# Nanobody swaps against a Burkholderiaceae GTP cyclohydrolase

The target is GTP cyclohydrolase from Burkholderiaceae.

Target sequence: MLHIVISSYTPRSAELDARMPEHLAFLETYHRAGCFLLSGSKSTCDGGIVIAQTRTREELVEIMERDPLRRLGLLDYEIMGFAPNRRALALTEELFLSKGKMAQVLEHA

Starting nanobody, numbered sequentially along the chain: QVQLQESGGGLVQAGGSLRLSCAVSGITVSSAFMYWYRQAPGKQRELVAIILTSGTIGYADSAKGRFTISRDNTKNTVYLQMDNLKPEDTAVYYCNADTRTPSYWGQGTQVTVSS

Predicted structure:
């Protein structure tokens, strides 16, 4: 199971701008841990999208609640799970297979 | 009061192994996200491994296949087993506990890998 996280920032402010580097470091931590497969800005530039691979949605919630922007009330998010039943041939099985417990969900019914 | 104490660092030759320990007091290790970070001279601190409250584990690419994080709830201790060490693994290794309030850090333990 993969999850899409769609986040929205509060309206732009000096506080949001000052805290953005901490948010980016949070994303980098979970990218490095193998939990976040892809992330980027929404085309509207008022938030972001993350493709995440966790054992459960509840684990992803626990991770997202540690986002510095979320802790300060500067970010809200929604999570949608999906089964990656089809993929482009250029994507490797490594994107969909766990190399640790966080990523070991694609085989479960 | 929460305290984290790293140990097990030292000098080792390339290809060798070390086991780092993080002894925790003041909180239960299973109630926090537990991290190992490292910082080489002149570089930013970087994630090595994480173990979530659920027991789910994640590794940075540089650690996969060589390092193993584990948790012993009876000793309230987190470990980092480091195998097949390389000179680029030379760094101060830090334990970190995140209970959703400001995280707690240990003092660090030096790991030096000689070629």
């Amino acid at each position: 199971m993969l999850h899409i996280v769609i986040s929205s920032y509060t309206p732009r402010s000096a506080e949001l701008d000052a805290r953005m580097p901490e948010h980016l470091a949070f994303l980098e931590t979970y990218h490095r841990a193998g939990c976040f497969l892809l992330s980027g800005s929404k085309s509207t530039c008022d938030g972001g999208i993350v493709i995440a691979q966790t054992r459960t949605r509840e684990e992803l919630v626990e991770i997202m609640e540690r986002d510095p922007l979320r802790r300060l009330g500067l970010l809200d998010y929604e999570i949608m799970g999906f089964a990656p039943n089809r993929r482009a041939l250029a994507l490797t099985e490594e994107l969909f297979l766990s190399k640790g417990k966080m990523a070991q969900v694609l085989e479960h019914a | 009061q929460v305290q984290l104490q790293e140990s097990g660092g030292g000098l080792v030759q390339a290809g060798g192994s070390l086991r780092l320990s993080c002894a925790v007091s003041g909180i239960t290790v299973s109630s926090a996200f537990m991290y190992w970070y490292r910082q080489a001279p002149g570089k930013q601190r970087e994630l090595v491994a994480i173990i979530l409250t659920s027991g789910t584990i994640g590794y940075a690419d540089s650690a996969k296949g060589r390092f193993t994080i584990s948790r012993d709830n009876t000793k309230n201790t987190v470990y980092l087993q480091m195998d097949n060490l390389k000179p680029e693994d030379t760094a101060v290794y830090y334990c970190n506990a995140d209970t959703r309030t400001p995280s707690y850090w240990g003092q660090g333990t030096q790991v030096t890998v000689s070629s």

Every structure and outcome here is a computed prediction, and none comes from an assay.

## 1. F33S and D98K

The first candidate pairs F33S with D98K, and the predicted consequence for complex formation is a large loss. In the parent, F33 of CDR1 rests against target E62, I63 and R66, while D98 of CDR3 forms salt bridges with target R66 and R71. Serine removes the ring, and lysine brings a positive charge to those arginines. The candidate finds no reliable pose, and either swap could be responsible.

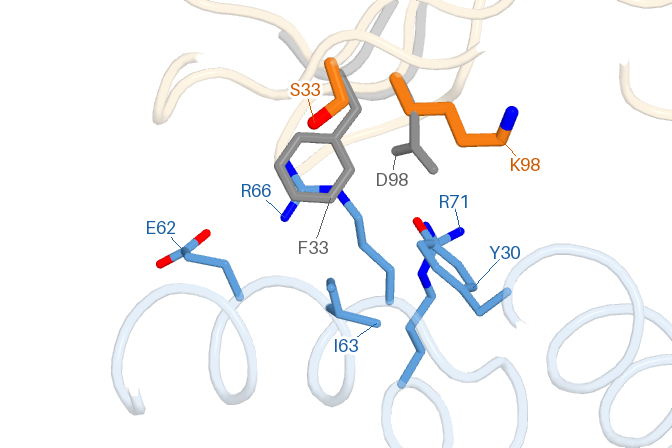
D98K and F33S laid onto the parent's pose near target Y30, E62, I63, R66 and R71, with old side chains gray, new ones orange and target residues blue. Here and below, any dashes link polar atoms that lie close in one sampled model; only those that persist from model to model count as bonds in the text.

## 2. R100G

R100G appears to impair modelled binding severely. The parent's CDR3 arginine pairs with target E62 and leans on E65, although it also sits near the like-charged R66. With glycine, no convincing complex forms. Losing a long cation beside the glutamates, perhaps along with loop stiffness, seems to outweigh any relief from repulsion.

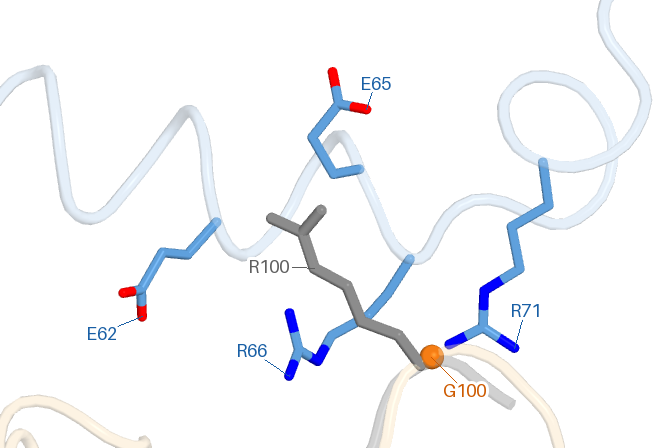
R100G with target E62, E65, R66 and R71.

## 3. F33I

The predicted effect of F33I on binding is favorable. Isoleucine keeps the ring's contacts with target E62 and R66 but gives up I63, and the pose shifts. Binder T53 in CDR2 now lies against E62 and hydrogen-bonds to it through both backbone and side chain, while the salt bridges from binder D98 to R66 and binder R100 to E62 are lost. The smaller side chain may let CDR2 settle against the helix. This candidate becomes the parent.

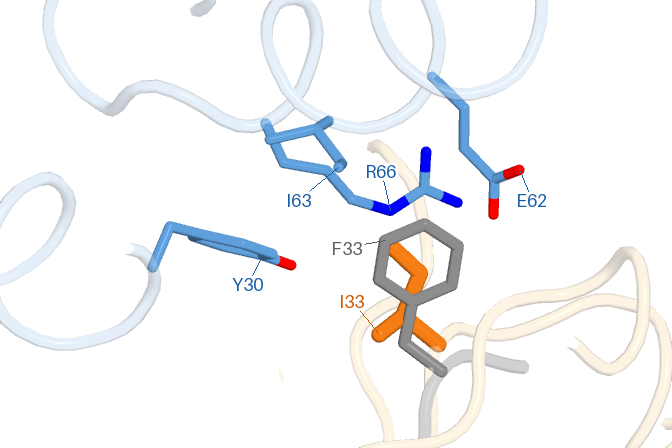
F33I with target Y30, E62, I63 and R66.

## 4. T53H

Per the model, T53H probably lowers affinity sharply. It replaces the threonine that has just engaged target E62, and the candidate cannot be placed with confidence. Histidine can donate a hydrogen bond, but its ring is likely too bulky to do so where a short hydroxyl fits.

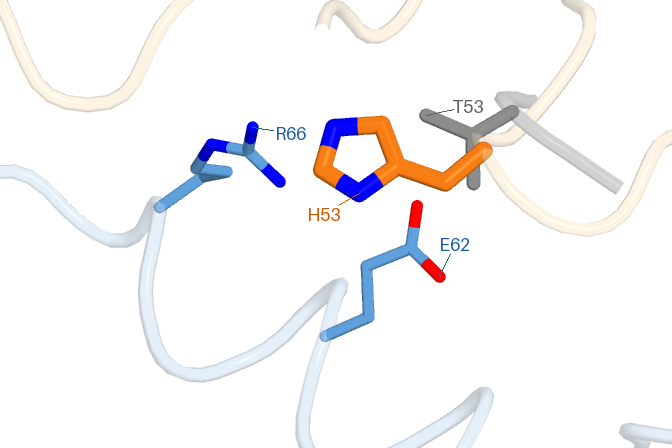
T53H with target E62 and R66.

## 5. T56I

With T56I, the computed result is a major loss of binding. The parent's T56, also in CDR2, touches target E59 and hydrogen-bonds to it. Isoleucine keeps the branched shape but offers the carboxylate only hydrocarbon, and no dependable pose emerges. I read this as a need for the hydroxyl, though the extra bulk may also matter.

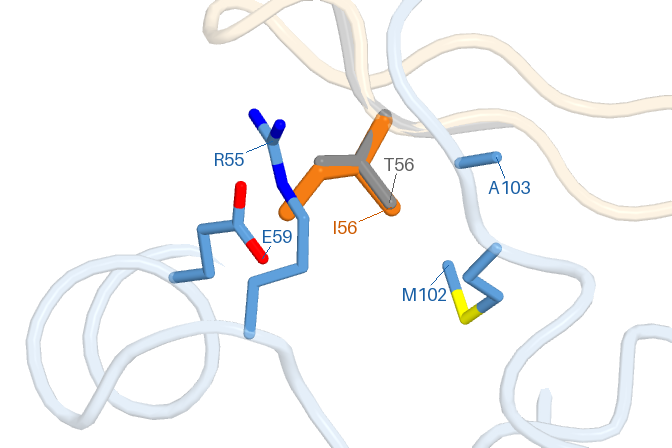
T56I laid onto the parent's pose near target R55, E59, M102 and A103.

## 6. I33L

I33L appears to weaken predicted binding greatly. Leucine meets target E62 and R66 just as isoleucine does, so the contacts do not explain the drop. The isomers branch at different carbons, and with phenylalanine workable and isoleucine better, exact shape seems to count for more than hydrophobicity alone.

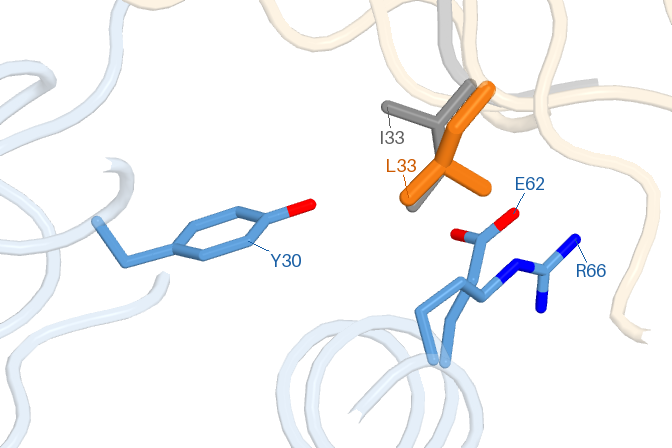
I33L with target Y30, E62 and R66.

## 7. T99P

For T99P, the calculated effect on binding is favorable. Both threonine and proline only graze target R66, but the neighboring binder D98 recovers its salt bridge with that arginine. Proline restricts the backbone, so it plausibly holds CDR3 in a shape that presents the aspartate well. The new parent carries F33I and T99P.

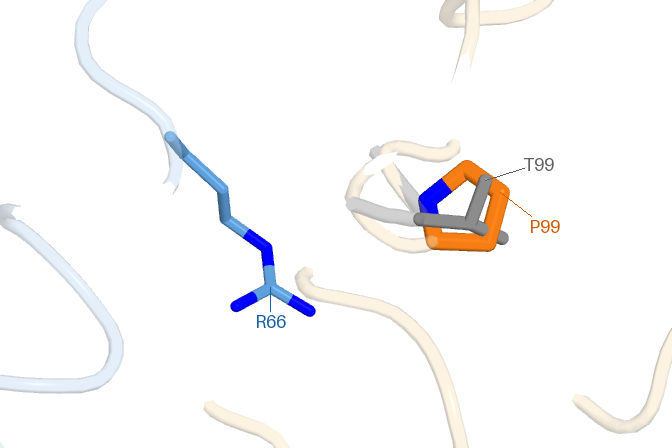
T99P with target R66.

## 8. L52I

According to the model, L52I probably reduces affinity by a wide margin. The parent's L52 in CDR2 nestles against target E59 and I63, whereas the isoleucine candidate has no trustworthy pose. Moving the branch next to the backbone may crowd the loop or leave the space beside I63 poorly filled.

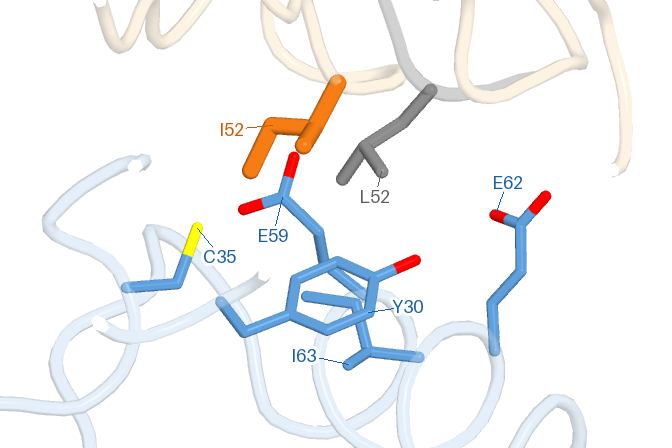
L52I with target Y30, C35, E59, E62 and I63.

## 9. I33P and I57V

Combining I33P with I57V brings a steep predicted loss in complex formation. Proline still touches target E62 and R66, but valine in CDR2 does not keep the backbone-to-backbone hydrogen bond from binder I57 to target A103. In CDR3, R100 leaves target E65, and T101 loses its backbone hydrogen bond to target R71. The disturbance is widespread and cannot be assigned to either swap.

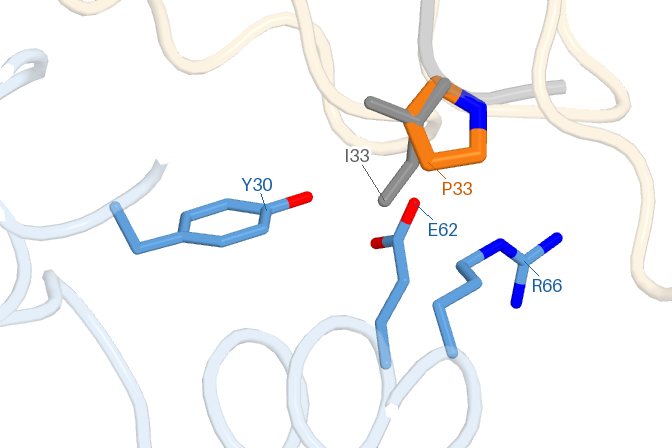
I33P with target Y30, E62 and R66.

## 10. S54Q and G55M

S54Q with G55M appears to damage modelled binding badly. Binder S54 contacts and hydrogen-bonds to target E59, and binder G55 just brushes target V105 and E107. The candidate yields no credible complex. Long side chains may overcrowd this CDR2 turn, but the pair does not tell us which is at fault.

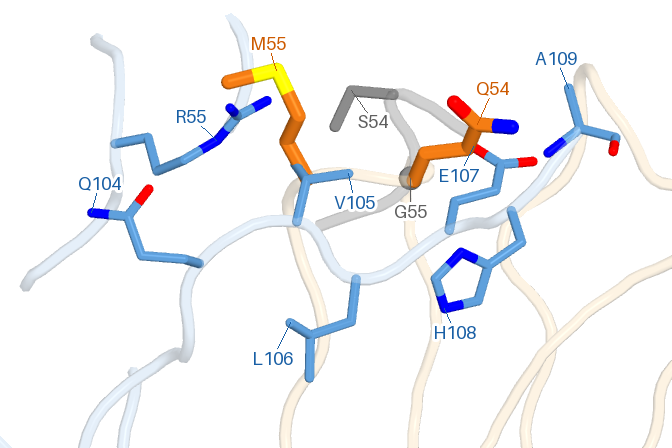
S54Q and G55M laid onto the parent's pose near target R55 and the stretch from Q104 to A109.

## 11. L52H

The predicted effect of L52H is strongly unfavorable. A flat, polar ring replaces the leucine lying against target E59 and I63, and the model no longer settles on a pose. Since isoleucine also fares poorly here, the site seems to need leucine's shape as well as its nonpolar character.

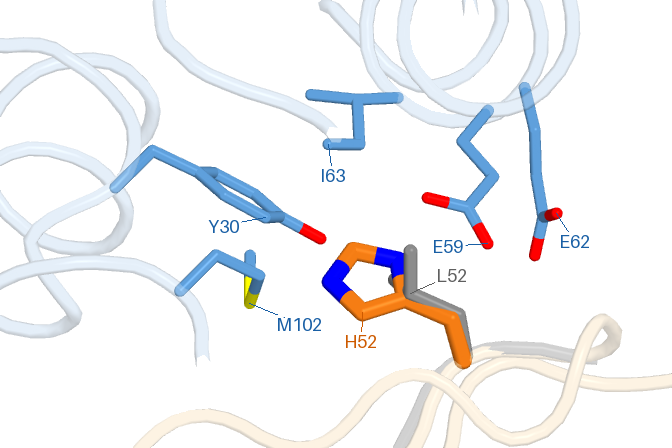
L52H laid onto the parent's pose near target Y30, E59, E62, I63 and M102.

## 12. S103R

Per the model, S103R probably leaves affinity about where it is. The CDR3 serine has only marginal contact with target R71, and arginine puts a like charge near it. The backbone hydrogen bond to R71 also passes from binder T101 to R100. At the rim of the interface, solvent may soften the repulsion. The parent keeps its serine.

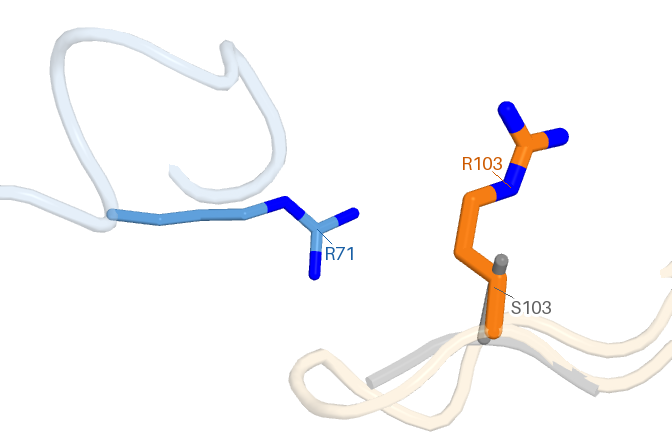
S103R with target R71.

## 13. Y35V and P99G

For Y35V with P99G, the computed consequence is a large loss of binding. Binder Y35 lies against target T29 and Y30 and hydrogen-bonds to Y30, whereas valine makes no lasting contact. Glycine at 99 trades proline's light touch on target R66 for a backbone hydrogen bond to R71, while binder T101 loses its own. The missing tyrosine and a looser CDR3 are both reasonable suspects.

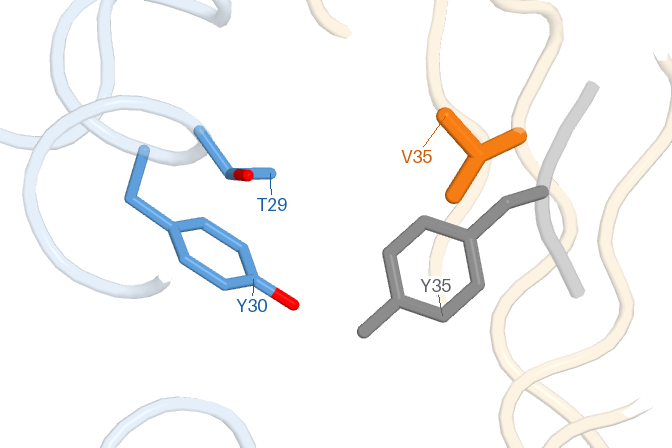
Y35V with target T29 and Y30.

## 14. G55Y

G55Y appears to impair predicted binding heavily. The parent's glycine merely skims target V105 and E107, yet tyrosine leaves the complex without a reliable pose. The turn may need a backbone conformation that suits glycine, or there may be no room for a side chain. Either reading also fits the earlier candidate containing G55M.

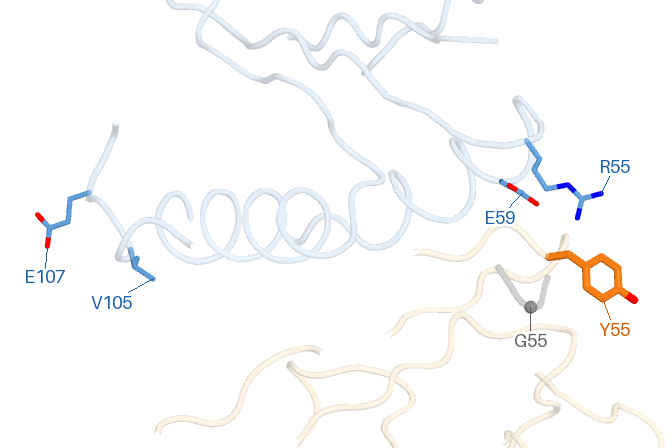
G55Y with target R55, E59, V105 and E107.

## 15. S31A and L52I

The modelled effect of S31A together with L52I is highly unfavorable. Binder S31 in CDR1 only grazes target R66, and binder L52 rests on E59 and I63; neither replacement holds a steady contact. The pose shifts, and binder I33 and T53 lose their grip on target E62. L52I alone is already very damaging in the model, so we learn only that S31A does not rescue it.

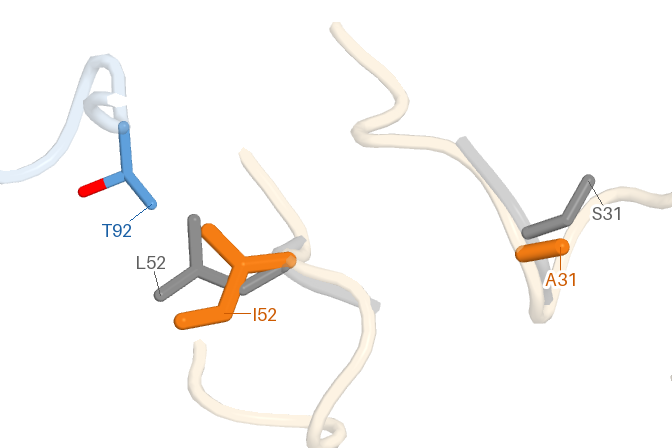
L52I and S31A, with the parent laid onto the new pose and target T92 drawn.

## 16. I33E

By the model's estimate, I33E probably cuts affinity drastically. Isoleucine sits against target E62 and R66, and although glutamate could in principle pair with the arginine, no convincing pose results. It likely faces repulsion from E62 and pays to shed water in a spot suited to a well-fitting hydrocarbon.

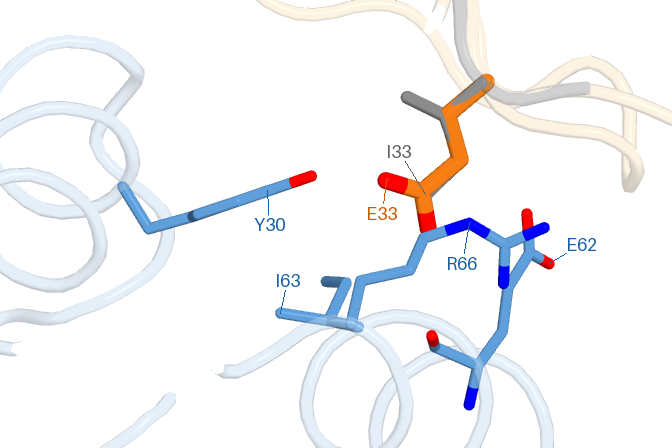
I33E laid onto the parent's pose near target Y30, E62, I63 and R66.

## 17. G58F and P102G

G58F with P102G gives a large predicted gain in complex formation. Binder G58 in CDR2 hardly reaches target A33 and M102, whereas phenylalanine lies against target A33 and C35, a nonpolar patch where a helix gives way to a loop. Binder position 102 stays in slight contact with target R71, and the backbone hydrogen bond to R71 moves from binder T101 to R100.

That same exchange accompanies S103R without benefit, so I suspect the new aromatic packing, but no candidate separates the swaps. Both pass into the parent.

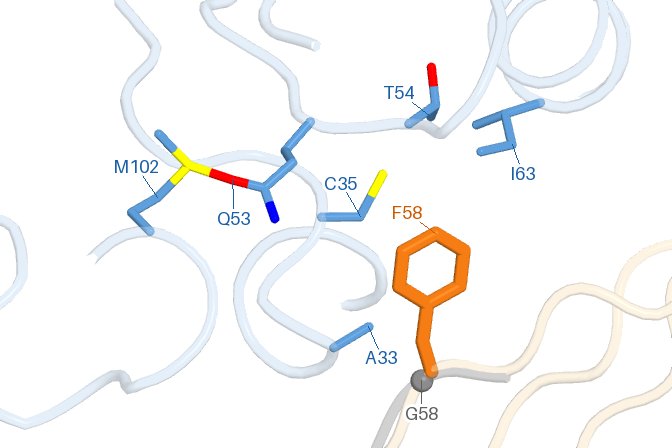
G58F with target A33, C35, Q53, T54, I63 and M102.

## 18. S54A

S54A appears to have little effect on predicted binding. Alanine gives up serine's hydrogen bond and packing with target E59 and makes no steady contact of its own. That bond therefore seems dispensable in this parent, perhaps because binder T56 also engages E59. The serine stays.

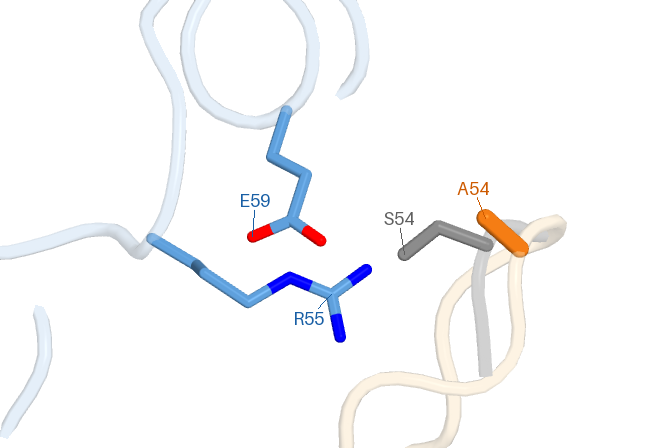
S54A with target R55 and E59.

## The resulting design and what the target favors

The best design is candidate 17, which carries F33I, G58F, T99P and P102G. It has a confidently modelled interface and is predicted to bind far better than the starting nanobody.

Final sequence: QVQLQESGGGLVQAGGSLRLSCAVSGITVSSAIMYWYRQAPGKQRELVAIILTSGTIFYADSAKGRFTISRDNTKNTVYLQMDNLKPEDTAVYYCNADPRTGSYWGQGTQVTVSS

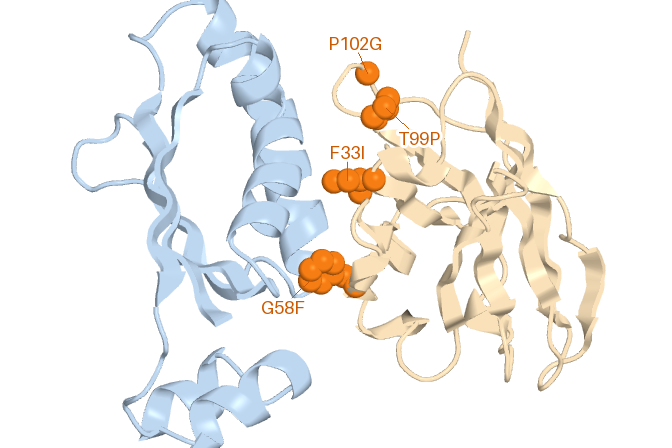
The whole final complex, with the target pale blue, the binder pale orange and side chains that differ from the start as orange spheres.

The predictions favor closely fitted nonpolar side chains against the target helix running through E59, E62, I63 and R66: isoleucine at binder 33 and leucine at binder 52. Around target T29, Y30, R32, A33 and C35, the best design uses aromatic and aliphatic surfaces. Binder Y35 and Y37 add hydrogen bonds there, while L47, I50 and F58 provide packing, although none of these is tested alone.

For the target's charged residues, the model favors short hydroxyl side chains in CDR2, with binder T53 facing E62 and binder T56 facing E59 and R55. CDR3 supplies complementary charges, D98 to target R66 and R71 and R100 to target E65, apparently helped by proline at 99. Binder 54 tolerates alanine and binder 103 tolerates arginine, with no predicted gain from either.

The predictions argue against an acid at binder 33, a bulky ring at 53 or 55, a purely nonpolar side chain at 56, and stripping R100 down to glycine. They also discourage treating leucine and isoleucine as interchangeable, since binder positions 33 and 52 each strongly prefer a different one.